# Interface substitutions in an antibody Fv directed at CopZ

A histidine lies between the two metal-binding cysteines of the copper chaperone CopZ, where a loop turns into a helix. This note follows substitutions in an antibody Fv modelled against that site. All structures and binding effects are computational predictions, not measurements.

Target sequence: MTKQKIKIDGMSCGHCVGKIEKAVNELEGVEKIKVKLKEAEAKIKFDETKIPLDKVMEVITELGYEASSI

Starting design: VH: EVQLVESGGGLVKPGGSLRLSCAASGFDFSELTMHWVRQTPEKRLEWVATIVPGGGRTYFPDSVKGRFTISRDNAKNSLYLQMNSLRAEDTAVYYCARNGYDEEKGDDLDMDVWGQGTTVTVSS VL: DIVMTQTPLSLSVTPGQPASISCKSSQRLKIPGIEPDVNWYLQKPGQSPQLLIYYISNRVSGVPDRFSGSGSGTDFTLKISRVEAEDVGVYYCMQLLGSQYTFGGGTKVEIK

Predicted complex (target, then binder):
């Protein structure tokens, strides 16, 4: 299990947080994501043998946000 | 009661600058995302700026990016729009709007309360 | 860039009759089970816009139940089951994608 912090830009509301968390938590290999609106950050716990971080960030980008590694 | 009151509109020549203000009352201004939205003479609504609580993050459409700046002073319950390099197509009524919260349903609301607007005319 | 195409441009409605307004987005979200944030606003004559419907189908508290929203993918609809004189004005849809807010062109509703 890998723990990673990422930056997420473009969030302006609490519903944005809920959409990201729903989409990412449904990915196989992701155990949990917690998004912090004010900090524009998220912490992800995932199995890197099942899903690369780049795939998680692609899902966030498909929702219209900008994701990057810290 | 929740109120948003815009001011600072007027007549300005192309290439000029103007600063709009929005006075907020009746809610915790410092905790809410705020926006500027304009209504053109053709009655189209166009979003022009967003600022999050704390003021550290701002967002703009491409049409105004680099020309407009949004800021807030939470101690004064005030929102500002600095408009530079104005063009004729920036002629509009400018509204400030807040994000709110529906307590009964527990939901965030985008642009649930709007001010009355202030008119900006950009003309030679 | 997202375009929200709103139809019709205007409606003239007999009081008590239904009205339906369509809003079509130029983009679809490609994540199953996730719909875009789509709101509906009414601007009554001489007033600022007011929020009626958020997240496609939720009425703001105090909005009459004759207003309903629906849709998915790229197609969204606002319905008024029985139009009243106080419903006159211009209706706008709006979509939030990422940080970007996009309004439809508006639909003017009049009583005939």
């Amino acid at each position: 299990m890998t723990k990673q912090k990422i930056k997420i830009d473009g969030m302006s509301c609490g519903h944005c947080v809920g959409k990201i968390e729903k989409a990412v938590n449904e990915l196989e290999g992701v155990e949990k994501i917690k998004v912090k609106l004010k900090e524009a950050e998220a912490k992800i716990k995932f199995d890197e043998t099942k899903i690369p971080l780049d795939k998680v960030m692609e899902v966030i980008t498909e929702l219209g946000y900008e994701a990057s590694s810290i | 009661e929740v109120q948003l009151v815009e001011s600072g509109g007027g007549l300005v020549k192309p290439g000029g600058s103007l600063r709009l203000s929005c006075a907020a009352s009746g809610f915790d201004f410092s905790e809410l995302t705020m926006h500027w939205v304009r209504q053109t003479p053709e009655k189209r609504l166009e979003w022009v700026a967003t600022i999050v609580p704390g003021g550290g993050r701002t967002y703009f459409p491409d049409s105004v990016k680099g020309r407009f700046t949004i800021s807030r002073d939470n101690a004064k319950n005030s929102l500002y729009l600095q408009m530079n390099s104005l063009r004729a197509e920036d002629t509009a009524v400018y509204y400030c709007a807040r994000n709110g919260y529906d307590e009964e349903k527990g939901d965030d609301l985008d642009m649930d309360v709007w001010g009355q607007g202030t008119t900006v005319t950009v003309s030679s | 860039d997202i375009v929200m195409t709103q139809t019709p441009l205007s409606l003239s409605v007999t009081p008590g009759q239904p009205a339906s307004i369509s809003c079509k987005s130029s983009q679809r979200l490609k994540i199953p089970g996730i719909e875009p944030d789509v709101n509906w606003y009414l601007q009554k004559p001489g007033q600022s816009p007011q929020l009626l419907i958020y997240y496609i189908s939720n009425r703001v508290s105090g909005v009459p139940d004759r207003f309903s929203g629906s849709g998915s993918g790229t197609d969204f609809t606002l319905k008024i089951s029985r139009v009243e004189a106080e419903d006159v004005g211009v209706y706008y849809c709006m979509q939030l994608l990422g940080s970007q807010y996009t309004f439809g062109g508006g639909t003017k509703v009049e009583i005939k």

Binder residues are marked HC (heavy chain) or LC (light chain), and unmarked residues belong to CopZ. Numbering is sequential along each chain and follows no antibody scheme. Each design is built on and compared with the template, the best design so far, which changes only where stated.

Initially, the HC loops cover Asp9 through Ser12 and reach Lys38, while the LC meets His15 and the helical surface around Lys19 and Leu63.

## Design 1

Predicted binding after LC Ile31 to Arg, LC Tyr55 to Phe and LC Tyr101 to Lys is worse than the template's. LC Arg31 forms a salt bridge with Glu62 but gives up packing on Leu63, LC Phe55 stays against His15, and LC Lys101 loses the hydrogen bond to Ser12. The new charge pair apparently fails to offset the losses.

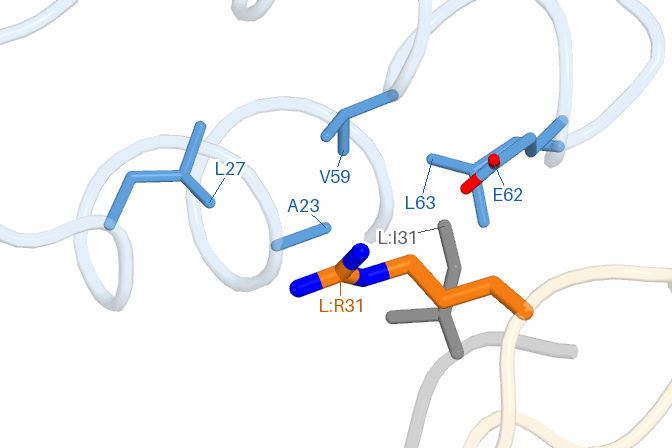
LC Ile31 to Arg near Val59, Glu62 and Leu63, with the old side chain gray, the new one orange and target residues blue. Each close-up shows one of several predicted models, with close polar atoms joined by dashes; only those that persist from model to model count as bonds in the text.

## Design 2

The LC Gly98 to Trp variant is predicted to bind far worse. The glycine just grazes Gly10, Leu63, Gly64 and Tyr65, and with tryptophan no reliable complex emerges. The indole probably lacks room, or the loop needs glycine's backbone freedom.

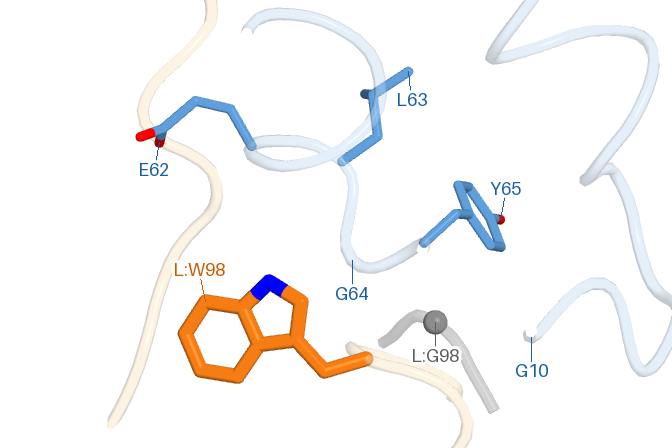
LC Gly98 to Trp beside Gly10, Leu63, Gly64 and Tyr65.

## Design 3

For LC Asp37 to Asn with LC Tyr55 to Trp, the prediction is a large loss in affinity. In the template, both positions contact His15, and the aspartate pairs with Lys19. The variant cannot be placed with confidence, so lost charge and added bulk remain only candidate causes.

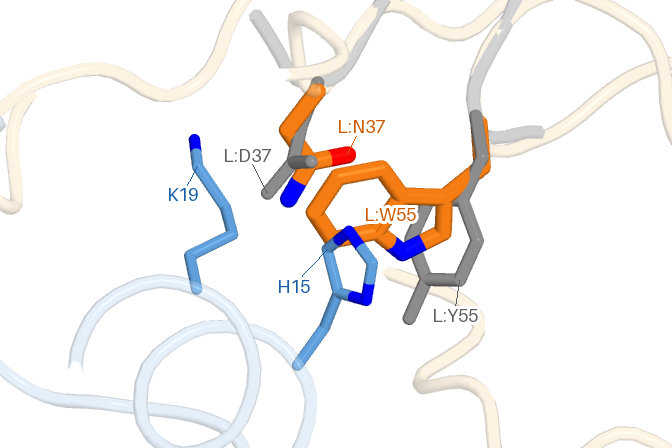
LC Asp37 to Asn and LC Tyr55 to Trp, overlaid on the template's pose, with His15 and Lys19.

## Design 4

Here HC Thr33 to Ala, LC Ile31 to Trp and LC Glu35 to Tyr sharply lower predicted binding. The binding mode is uncertain. Alanine lacks the threonine hydroxyl suited to bonding with the Ser12 backbone, and tryptophan may crowd Val59 and Leu63. The replaced glutamate only brushes Lys19.

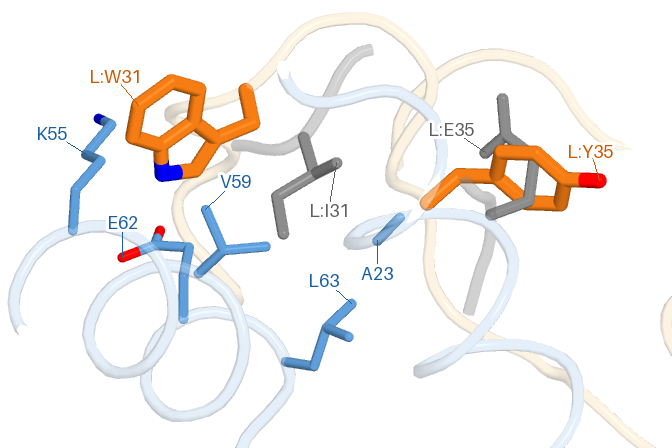
LC Ile31 to Trp and LC Glu35 to Tyr, with Ala23, Val59, Glu62 and Leu63.

## Design 5

Introducing HC Thr33 to Gln, HC Tyr59 to Ser and LC Tyr55 to Gln gives a steep decline in computed binding. No dependable pose results. The substitutions remove aromatic rings from Asp9, Gly10 and His15 and lengthen a partner of Ser12; any of these could be responsible.

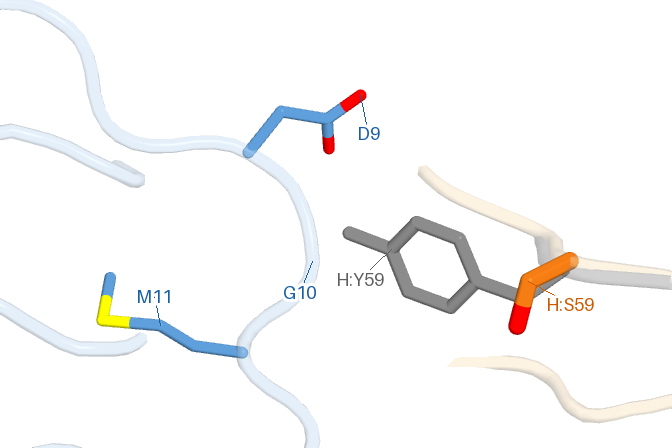
HC Tyr59 to Ser beside Asp9, Gly10 and Met11.

## Design 6

The LC Ile31 to Val variant gains predicted affinity and becomes the template. Valine, one carbon smaller, keeps the packing against Val59, Glu62 and Leu63, and LC Ile34 now also reaches Leu63. A compact hydrophobic side chain may let the loop sit more comfortably on this helix.

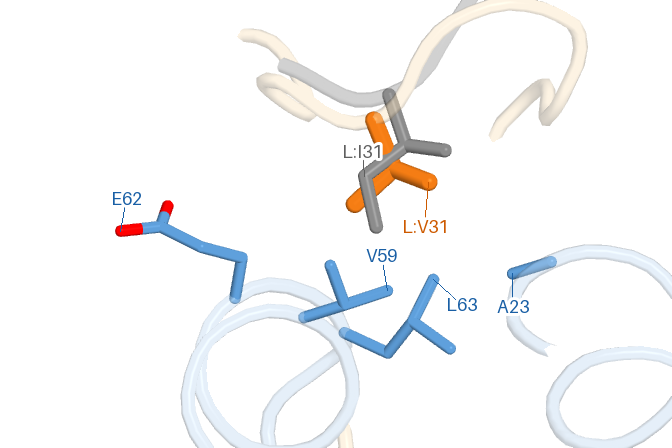
LC Ile31 to Val among Ala23, Val59, Glu62 and Leu63.

## Design 7

Modelled binding after HC Arg57 to Ala and LC Ser99 to Thr is far worse than the template's. The arginine hydrogen-bonds to the Met11 and Leu37 backbones and rests on Ala40, whereas alanine makes no lasting contact. HC Tyr59 also loses its bond to Asp9. Because LC Thr99 preserves the Gly10 contact, the truncation is the likelier cause.

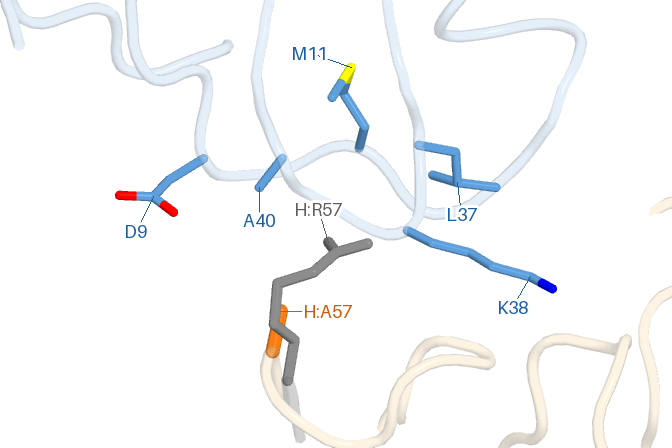
HC Arg57 to Ala near Asp9, Met11, Leu37 and Ala40.

## Design 8

The variant with HC Gly55 to Ile and LC Leu97 to Met is expected to bind better, and both substitutions enter the template. The methionine lies against Leu63, whereas leucine met Gly64. HC Ile55 hardly reaches Lys38, but nearby HC Val52 and HC Pro53 now pack against Ser12 and Lys38, respectively. Added packing may outweigh losses such as the hydrogen bond from LC Asp37 to His15, though neither substitution can be credited alone.

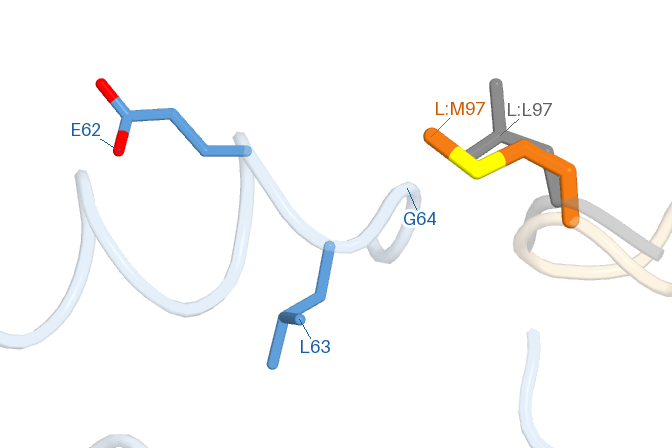
LC Leu97 to Met beside Glu62, Leu63 and Gly64.

## Design 9

For HC Thr33 to Asn, HC Tyr59 to His and LC Glu35 to Tyr, the computed result is a large loss in affinity. The complex is again poorly defined. Although still polar, the new HC side chains may lack the geometry to reproduce the hydrogen bonds to Ser12, Asp9 and Gly10.

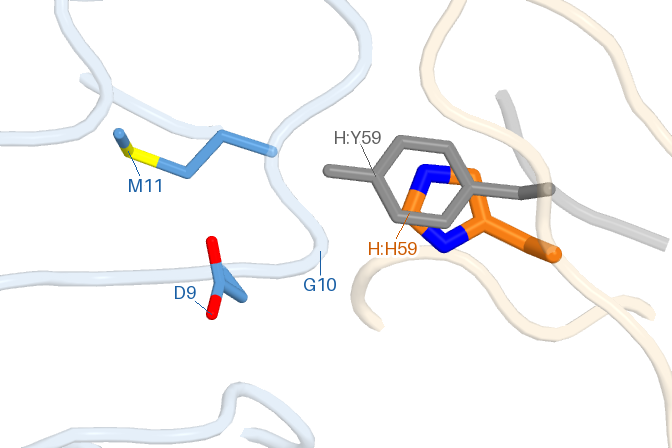
HC Tyr59 to His beside Asp9, Gly10 and Met11.

## Design 10

Here HC Asp107 to Asn and LC Tyr55 to His lower predicted binding. The new histidine hydrogen-bonds to His15 but lacks tyrosine's packing on Lys19, while LC Tyr54 leaves His15 and HC Asp110 leaves Cys13. HC position 107 has no stable contact in either form. The added hydrogen bonding seems not to compensate.

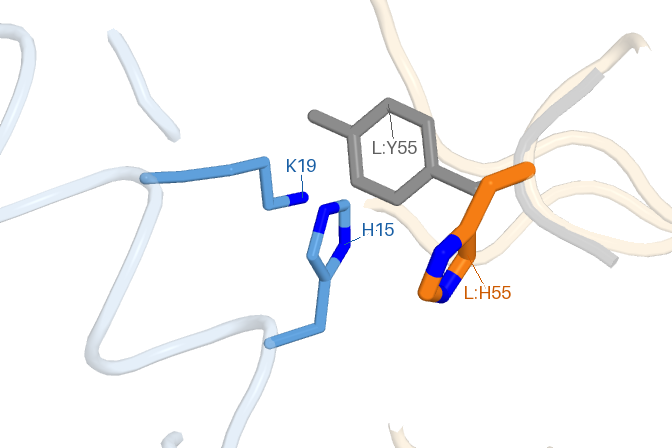
LC Tyr55 to His with His15 and Lys19.

## Design 11

Introducing LC Leu29 to Phe, LC Val31 to Tyr and LC Gly33 to Trp produces a large decline in modelled binding. The rings reach new partners, including Glu26, Leu27, Lys55 and Glu58. However, LC positions 29 and 31 release Leu63, the backbone bond to Lys22 disappears, and LC Ile34 leaves Lys19 and Lys22. The bulk probably displaces the loop.

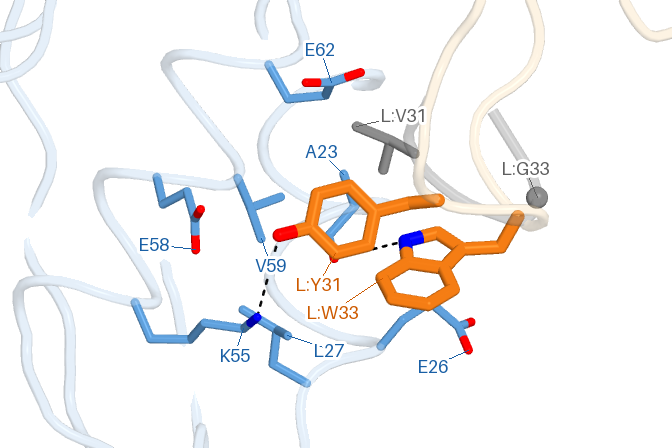
LC Val31 to Tyr and LC Gly33 to Trp, with Glu26, Leu27, Lys55, Glu58 and Glu62.

## Design 12

The variant with HC Ile55 to Gly, LC Val31 to Tyr and LC Tyr101 to Arg loses much of its predicted affinity. LC Tyr31 adds a hydrogen bond to Glu62, and LC Arg101 retains one to Ser12. The HC, however, loses its salt bridge and packing at Lys38 and its packing on Ser12, possibly because the restored glycine loosens its loop.

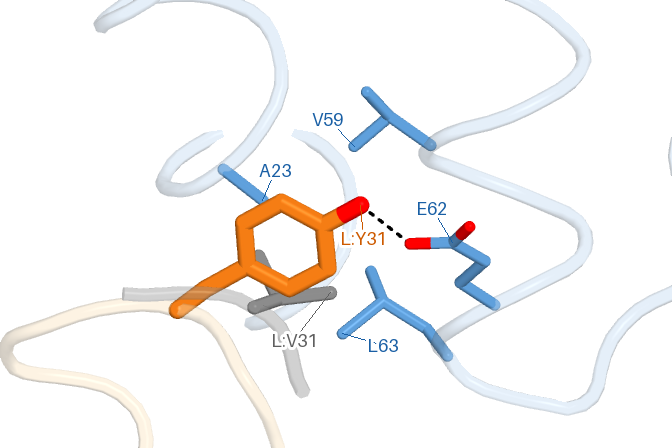
LC Val31 to Tyr among Ala23, Val59, Glu62 and Leu63.

## Design 13

Predicted binding after HC Arg57 to Phe and LC Tyr55 to Asp is on par with that of the template, which is retained. Phenylalanine gives up arginine's bonds to the target backbone and lies against Glu39 and Ala40. Aspartate exchanges packing on His15 and Lys19 for a salt bridge with Lys19. These trades appear to balance.

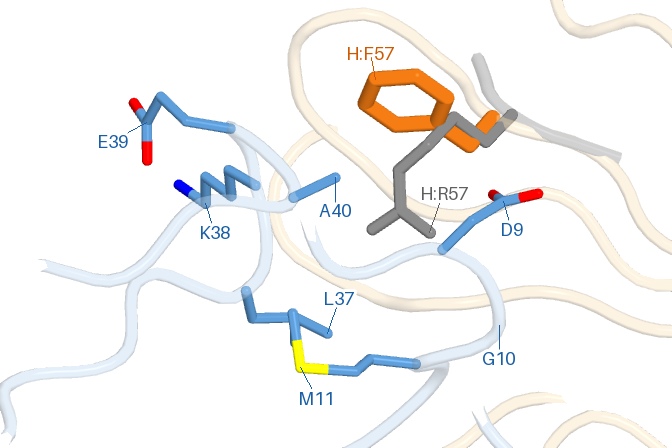
HC Arg57 to Phe near Met11, Leu37, Glu39 and Ala40.

## Design 14

The variant with HC Asp28 to Thr and HC Ser30 to Glu is predicted to bind about equally and is not carried forward. Neither position engages CopZ before or after. The salt bridge from HC Glu31 to Lys38 lapses, suggesting that it is dispensable.

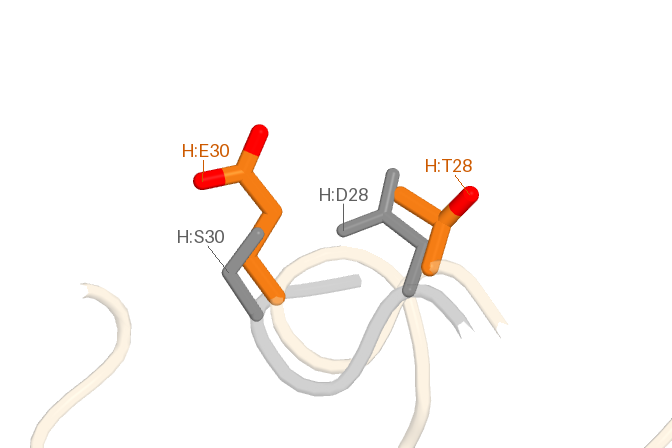
HC Asp28 to Thr and HC Ser30 to Glu, with no target residue near enough to draw.

## Design 15

For HC Leu32 to Asn, HC Arg57 to Asn and LC Gly33 to Asn, the prediction is a gain in affinity, and all three enter the template. HC Asn57 replaces arginine's contacts with a hydrogen bond to Asp9. HC Ile55 now bonds backbone to backbone with Lys38 and packs against Glu39, perhaps because its shorter neighbour allows a closer approach. LC Asn33 keeps the backbone bond to Lys22, HC Asn32 stays out of contact, and LC Met97 leaves Leu63. The individual contributions are unresolved.

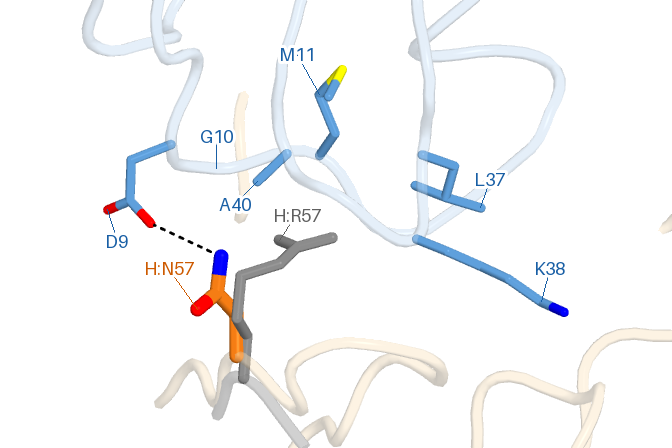
HC Arg57 to Asn near Asp9, Met11, Leu37 and Lys38.

## Design 16

Here LC Glu35 to Arg keeps predicted binding steady and is not adopted. Either side chain only skims Lys19, which may explain why charge reversal matters little. The backbone bond from LC Asn33 to Lys22 is lost without evident cost.

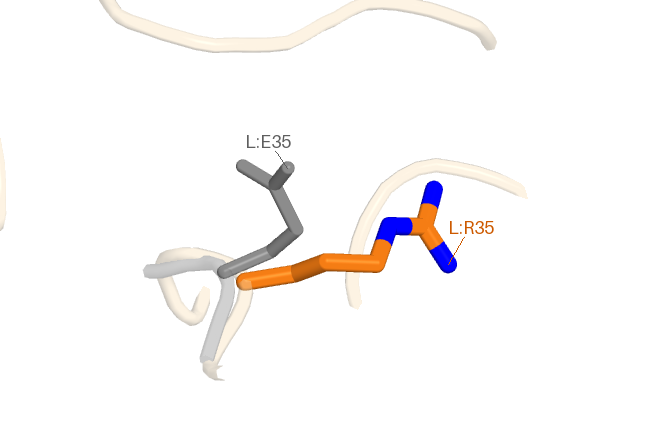
LC Glu35 to Arg, with no target residue within drawing range.

## Final design

Design 15 is the best overall, with a confidently modelled interface and far better predicted binding than the start. It carries HC Leu32 to Asn, HC Gly55 to Ile, HC Arg57 to Asn, LC Ile31 to Val, LC Gly33 to Asn and LC Leu97 to Met.

Final sequence: VH: EVQLVESGGGLVKPGGSLRLSCAASGFDFSENTMHWVRQTPEKRLEWVATIVPGIGNTYFPDSVKGRFTISRDNAKNSLYLQMNSLRAEDTAVYYCARNGYDEEKGDDLDMDVWGQGTTVTVSS VL: DIVMTQTPLSLSVTPGQPASISCKSSQRLKVPNIEPDVNWYLQKPGQSPQLLIYYISNRVSGVPDRFSGSGSGTDFTLKISRVEAEDVGVYYCMQLMGSQYTFGGGTKVEIK

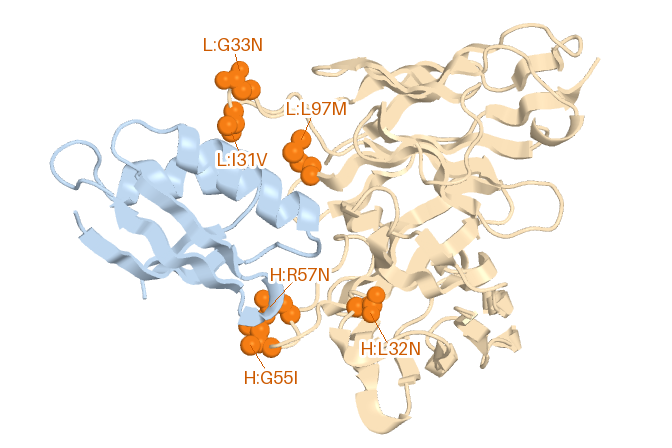
The final complex, with CopZ pale blue, the binder pale orange and side chains that differ from the start as orange spheres.

## What CopZ wants from a binder

Along Asp9 through Ser12, the predictions favor well-placed hydrogen-bonding side chains: HC Thr33, HC Asn57, HC Tyr59 and LC Tyr101. HC Val52 and HC Ile55 add aliphatic packing toward Leu37 and Glu39. HC position 57 also accommodates arginine or phenylalanine, whereas the design with alanine fares poorly.

On the helical surface, they favor modest aliphatic residues around Leu63, namely LC Leu29, LC Val31 and LC Ile34. Valine at LC position 31 is the only gain traced to a single substitution. LC Tyr55 suits His15 and Lys19, although an aspartate paired with Lys19 is tolerated in one combination.

The predictions disfavor tryptophan in place of LC Gly98. Less certainly, because these substitutions occur in groups, they disfavor bulky residues at LC position 31 and replacement of HC Thr33, HC Tyr59, LC Asp37 or LC Tyr101. Extra contacts seem to offer little when they come with bulk that disturbs the existing packing.